# Mutating a minibinder against an HNH endonuclease

The target is an HNH endonuclease from Pseudomonadota.

Target sequence: MANQITKHRKAAFDRQNGRCCYCGFLMWQDAAEPFAKSHRISVAQARPFQCTAEHLKARQDGGSDGPRNIAAACIRCNRTRHKGKKTPEPMQYQELVQKRLDRGGWVSLPAKTTLKRSNPPDLARLFEL

Starting binder: MSDEERWREYDAIVSEAWDEYERIADAAAARLSAEAGVDDDEEYLEIYDEVWNEIETDVVREIDAKLKERFGGR

This is the structural model for those sequences.
């Protein structure tokens, strides 16, 4: 249910220090405008960093709504992961996202932004994958 | 209007525009993947990312324009 999934997303957000489990950028939970202002980006540019509930094992593959299967991921990473026919494994996807970011892709941010990615979390350790 | 009401209206405008451009990106990525004969899921997601990066500037520009129209250039 939405309340249970939201509770687990918020717990994951806290365990991840507010950063996306894949790209490592800070996320916002409730309102884009304060986040955008704090990081010198527009509200439009803040949308990709909205925190979402990420099923590490996809529901179509039998993944549960339990707290061990719910990570916090930005909407950009979450939605893209599920676009293909087969959803990639979380650690494989994290590697793909980091490779794209290293090449200057995945997100586009103005030079003045203070928003920066950090090293993404060790998914295997945090979620016992 | 309250901050919460403003944030809700911003979110509605931004979400609608991004959802529209996401549908465009979905169609473009599917077409490009089919044309290239891409069968690998990782390659598909890389194509999807390339399409997304190409439309991203337009999405931001459209959202900024819609917000300006609704709120007078905030």
């Amino acid at each position: 249910m939405a309340n249970q999934i939201t509770k687990h997303r918020k717990a994951a957000f806290d365990r991840q220090n507010g950063r996306c489990c894949y790209c490592g950028f800070l996320m916002w939970q409730d309102a884009a405008e304060p986040f955008a202002k704090s990081h010198r980006i527009s509200v439009a540019q803040a949308r990709p960093f909205q925190c979402t509930a990420e099923h590490l094992k996809a529901r179509q593959d039998g993944g549960s709504d339990g707290p061990r299967n719910i990570a916090a991921a930005c909407i950009r990473c979450n939605r893209t992961r599920h676009k293909g026919k087969k959803t990639p494994e979380p650690m494989q996807y994290q590697e793909l996202v980091q490779k794209r970011l290293d090449r200057g892709g995945w997100v586009s941010l103005p030079a003045k932004t203070t928003l920066k990615r950090s090293n993404p979390p060790d998914l295997a350790r945090l979620f016992e994958l | 209007m309250s901050d919460e009401e403003r944030w809700r209206e911003y979110d509605a405008i931004v979400s609608e525009a991004w959802d529209e451009y996401e549908r465009i990106a979905d169609a473009a990525a599917a077409r490009l993947s089919a044309e290239a004969g891409v069968d690998d899921d990782e390659e598909y997601l890389e194509i999807y990312d390339e399409v997304w990066n190409e439309i991203e500037t337009d999405v931001v520009r459209e959202i900024d324009a819609k917000l300006k129209e609704r709120f007078g250039g905030r």

All structures, and all judgments of stronger, weaker or unchanged binding, come from computation rather than measurement.

## 1. R6N, S15M and D49R

Binder R6 forms a salt bridge with target E33, S15 hydrogen-bonds to target R47, and D49 pairs with target R76 and R100. When introduced into this binder, the mutations impair predicted binding. Those bonds disappear, and R49 sits beside the positive target R76, a likely source of repulsion. The starting design remains the running best.

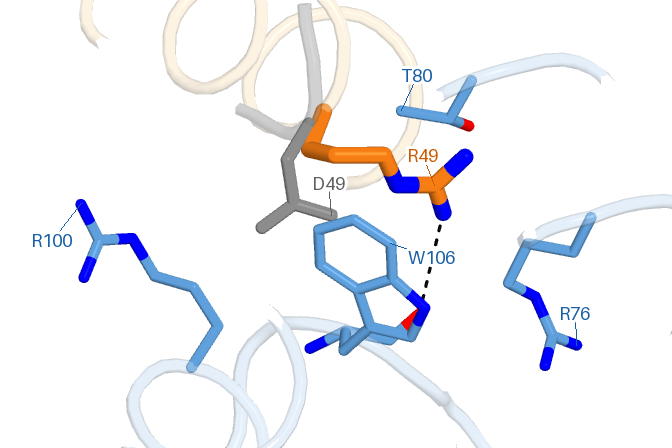
D49R near target R76, R100 and W106, with the old side chain gray, the new one orange and target residues blue. The close-ups each come from a single predicted structure, whose polar contacts are dashed; the text goes by what most predictions agree on, which may be fewer bonds.

## 2. D41S, D49Q, E56K and I63N

Binder D41 rests against target K86, D49 bridges the two arginines, E56 grazes target S108, and I63 meets target A44. When it comes to this set, predicted binding gets far worse. S41 and K56 gain hydrogen bonds to the target backbone, but Q49 trades its salt bridges for a hydrogen bond to target R76. The missing charge is a plausible cause, though it is not isolated.

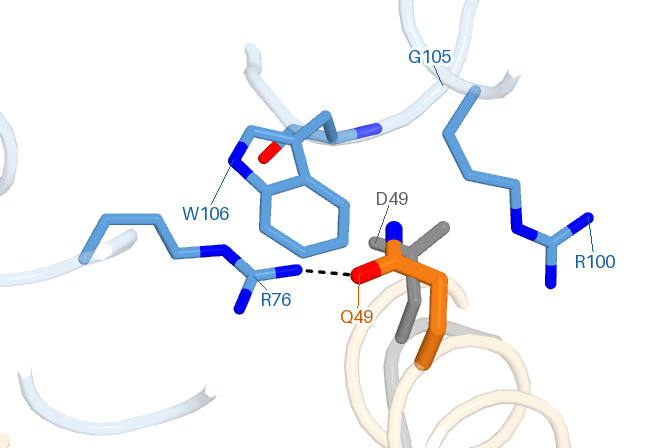
D49Q with target R76, R100, G105 and W106.

## 3. W7Y, S33E and Y44F

Binder W7 lies against target A31, E33 and P34, S33 has no stable partner, and Y44 covers target K83 and G84. For this candidate, predicted affinity improves, and it becomes the running best. Both new rings keep their neighbors, although Y7 lacks tryptophan's hydrogen bond to target E33. The new glutamate brushes target K85 and may add attraction, but the contacts offer no clear explanation.

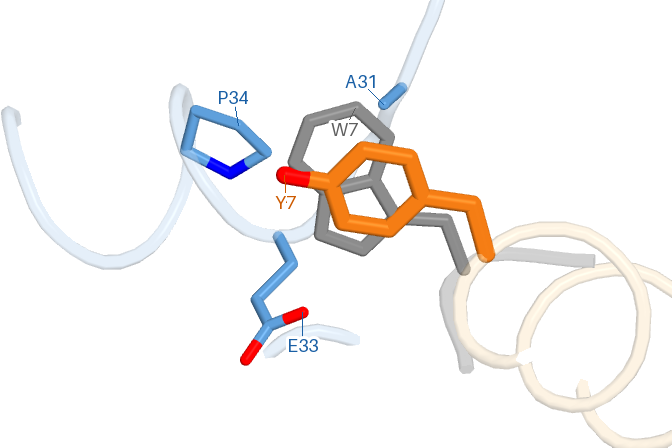
W7Y with target A31, E33 and P34.

## 4. R6N and E56Q

Binder R6 pairs with target E33, while E56 only skims target S108. Introducing these mutations weakens predicted binding. Q56 sits much as the glutamate does, whereas the short, neutral N6 loses hold of the target, so the broken salt bridge is the likelier cause.

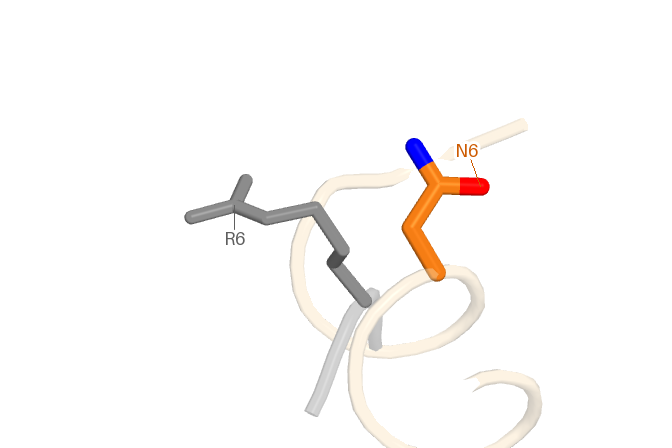
R6N, with the old binder laid onto the new pose.

## 5. W18Y and N53L

Binder W18 hydrogen-bonds to the backbone of target A44 and leans on R47 and P48, while N53 makes no lasting contact. With this pair, predicted binding gets better, and both mutations are kept. Y18 preserves the tryptophan's interactions, and L53 reaches target G105 and V107. Added nonpolar contact with that loop may explain the gain.

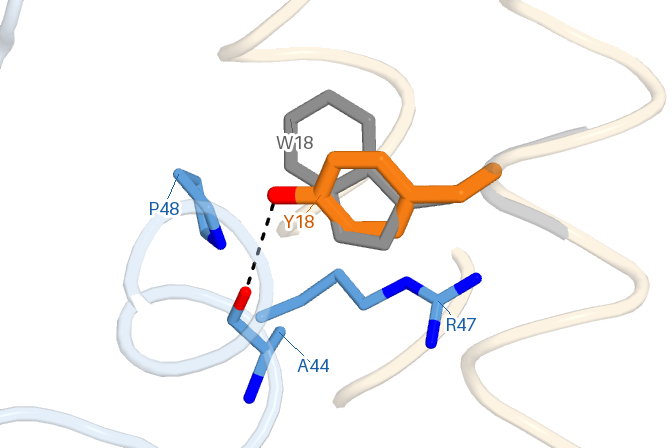
W18Y with target A44, R47 and P48.

## 6. S15G, E46D and E50D

Binder S15 bonds to target R47, E46 touches target R100 and pairs with R103, and E50 grazes R100. For this candidate, computed affinity holds about steady, leaving the running best unchanged. Glycine gives up the hydrogen bond, while both aspartates form salt bridges with target R100. These effects may cancel, or each may be small.

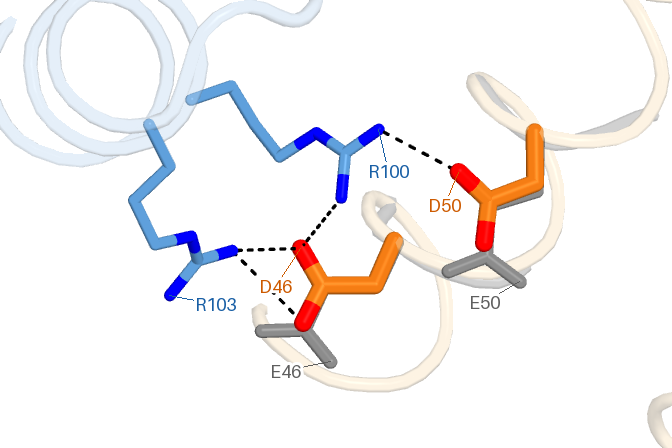
E46D and E50D with target R100 and R103.

## 7. V38Q, D41E and E46Q

Binder V38 lies in a loop without a target partner, D41 brushes target K86, and E46 pairs with target R103. Together, the mutations have little effect on predicted binding and are not kept. E41 settles against target K86 and P88, and Q46 loses the salt bridge, suggesting that this charge is dispensable.

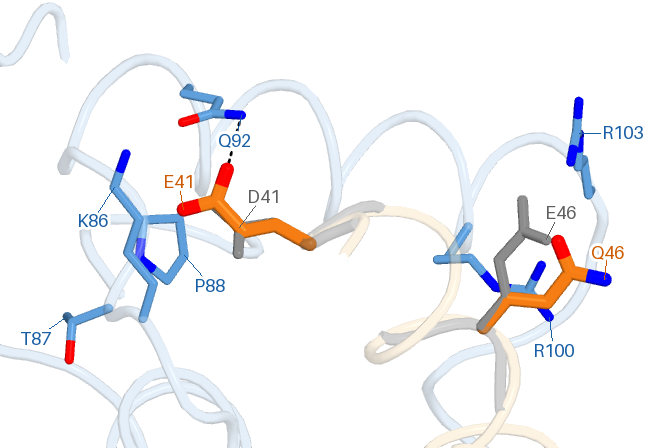
D41E and E46Q with target K86, P88, R100 and R103.

## 8. Y18R, D49S, L53F and D64S

Binder Y18 contacts target A44, R47 and P48, and D49 holds target R76 and R100. L53 meets target G105 and V107, and D64 skims target S42 and A44. Here predicted binding gets much worse. No reliable bound arrangement emerges, so contacts cannot explain the result, but removing an acid and adding an arginine probably suits this basic surface poorly.

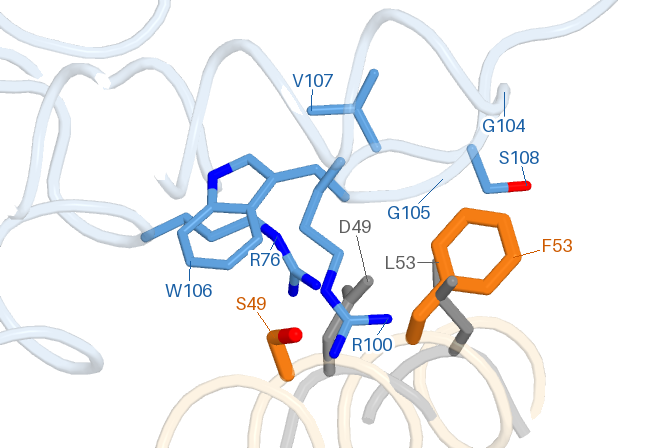
L53F and D49S with target R76, R100 and G104 through S108.

## 9. Y7N, Y18W and E33R

Binder Y7 covers target A31, E33 and P34, Y18 lies against target R47 and P48, and binder E33 grazes target K85. For this candidate, predicted affinity declines. W18 keeps the tyrosine's contacts, but N7 scarcely reaches the target, and R33 brings a positive charge next to target K85. Lost aromatic packing and repulsion could both contribute.

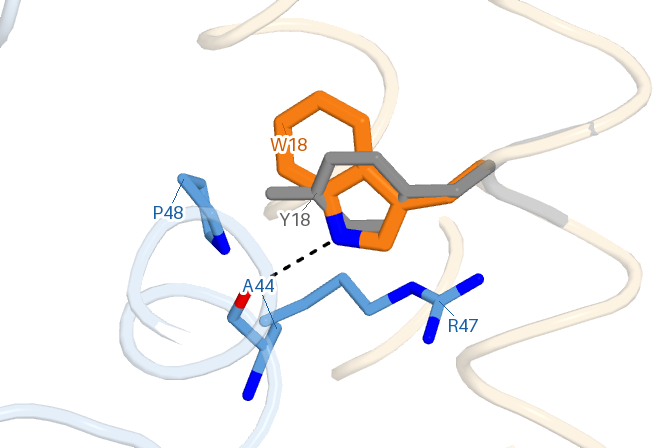
Y18W with target A44, R47 and P48.

## 10. E22W and L45R

Binder E22 forms salt bridges with target R79 and K83, and L45 touches target Y93. When introduced, these mutations impair modelled binding. W22 rests on target I75 and R79, and R45 hydrogen-bonds to the target backbone at T80, R81 and K86. This apparently fails to repay the loss of the leucine's packing, the E22 bridges and binder D19's bridge to target R79.

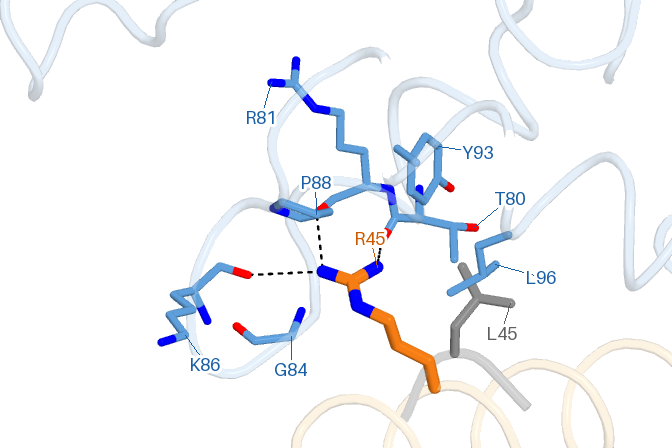
L45R with target T80, R81, K86, P88 and Y93.

## 11. S15K and V38A

Binder S15 hydrogen-bonds to target R47, and V38 has no regular contact. With these mutations, predicted binding stays about where it is, as does the running best. K15 lies along target R47 without the hydrogen bond, which, as with glycine, appears to matter little.

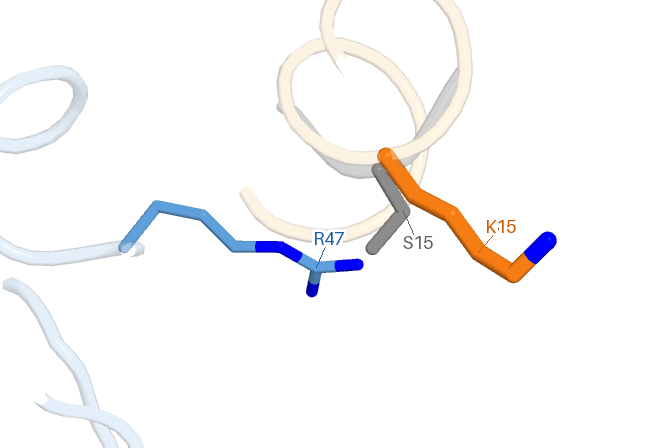
S15K with target R47.

## 12. E50R and I63L

Binder E50 lightly touches target R100, and I63 sits on target A44. For this candidate, expected affinity falls. L63 keeps its partner and R50 finds none, while binder E46 loses its bridge to target R103 and D49 its packing against target R100. Reversing a charge may unsettle this acidic cluster.

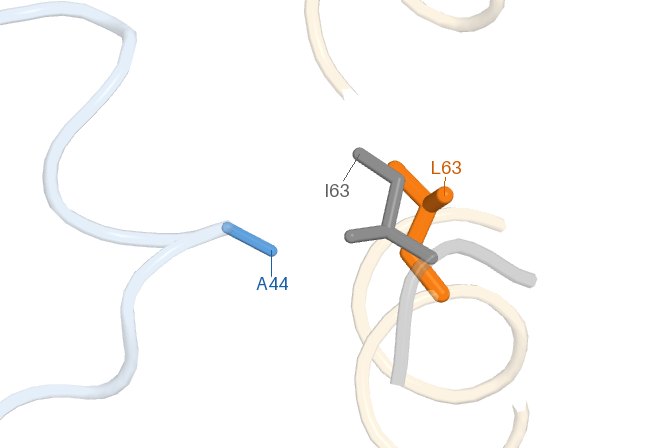
I63L with target A44.

## 13. Y18H, L45R and L67W

Binder Y18 engages target A44, R47 and P48, L45 meets target Y93, and L67 meets target V43. Introducing the mutations greatly impairs predicted binding, and the binder shifts position. H18 makes only glancing contacts, R45 again bonds to the target backbone, and W67 touches target E33 and V43. Both candidates carrying L45R fare worse, which casts suspicion on it without isolating it.

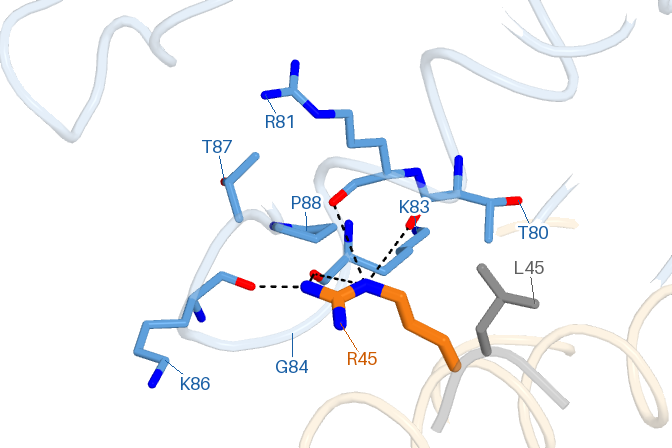
L45R with target T80, R81, K83, K86 and P88.

## 14. D3Q, V14T, Y18E and E56T

Binder D3 has no stable partner, V14 and Y18 lean on target R47, Y18 also contacts target A44 and P48, and E56 skims target P48 and S108. When it comes to this set, predicted binding gets better, giving a new running best. E18 forms salt bridges with target R47 and R79, and T14 hydrogen-bonds to R47, while Q3 and T56 stay peripheral. Polar partners for these arginines probably outweigh the ring's lost contacts.

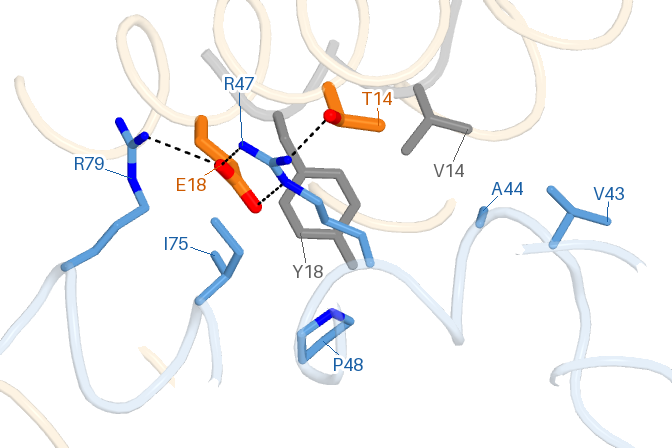
Y18E and V14T with target A44, R47, P48 and R79.

## 15. Q3H, Y48E, W52D and D64W

Binder Y48 rests against target K83 and W52 against target R76, while Q3 grazes target D30 and A31, and D64 target A44. For this candidate, predicted affinity drops sharply, and the binder cannot be placed with confidence. Acids might seem good partners for lysine and arginine, but the rings may supply packing that charge cannot replace.

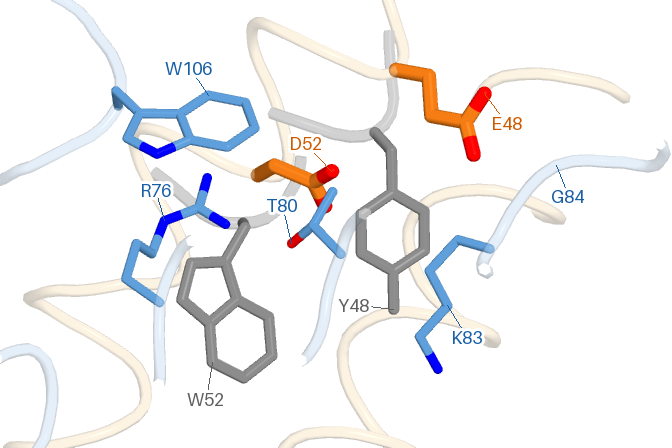
Y48E and W52D laid onto the earlier design's pose, with target R76, T80, K83 and W106.

## 16. D26K, Y48W, D49Q and W52M

Binder D26 pairs with target K83, which Y48 also touches, D49 bridges target R76 and R100, and W52 leans on R76. These mutations severely impair predicted binding, leaving no trustworthy complex to inspect. Losing two salt-bridging acids is a likely cause, though altered aromatic packing may contribute.

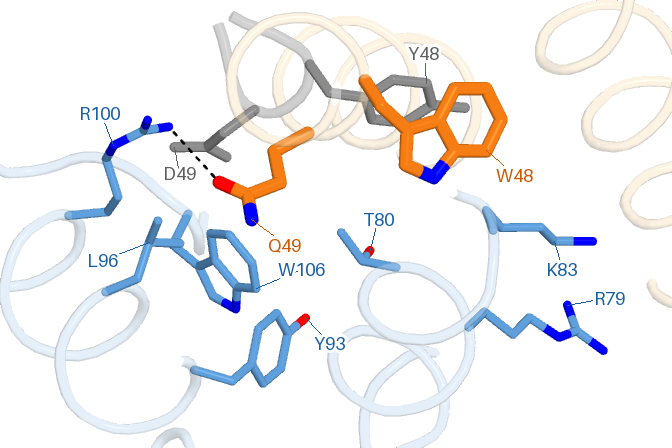
D49Q and Y48W with target T80, K83, R100 and W106.

## What the predictions favor

Candidate 14 is the overall best, with a confidently modelled interface and far better predicted binding than the start. It carries D3Q, W7Y, V14T, W18E, S33E, Y44F, N53L and E56T.

Final binder: MSQEERYREYDAITSEAEDEYERIADAAAARLEAEAGVDDDEEFLEIYDEVWLEITTDVVREIDAKLKERFGGR

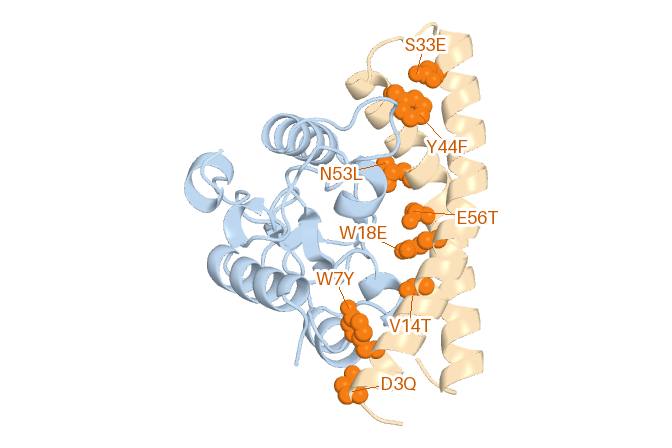
The final complex, with the target pale blue, the binder pale orange and side chains that differ from the start as orange spheres.

The predictions favor acids facing the target's basic residues. Binder D49 pairs with target R76 and R100, and every candidate replacing it fares worse, although always alongside other mutations. On the binder's first helix, D11, E18, D19, E22 and D26 engage target R47, R79 and K83, supported by the hydroxyl of binder T14. Binder position 6 instead favors arginine, opposite target E33.

The favored designs also keep their packing, with aromatic rings at binder positions 7, 10, 44, 48 and 52, and leucines at 45 and 53 against the target patches around Y93 and W106. Binder positions 15, 38 and 46 appear tolerant.

The predictions disfavor combinations that put arginine at binder positions 18, 33, 45, 49 or 50, neutralize D49, or strip the rings from 7, 48 and 52. Extra hydrogen bonds to the target backbone do not appear to make up for lost salt bridges and nonpolar packing.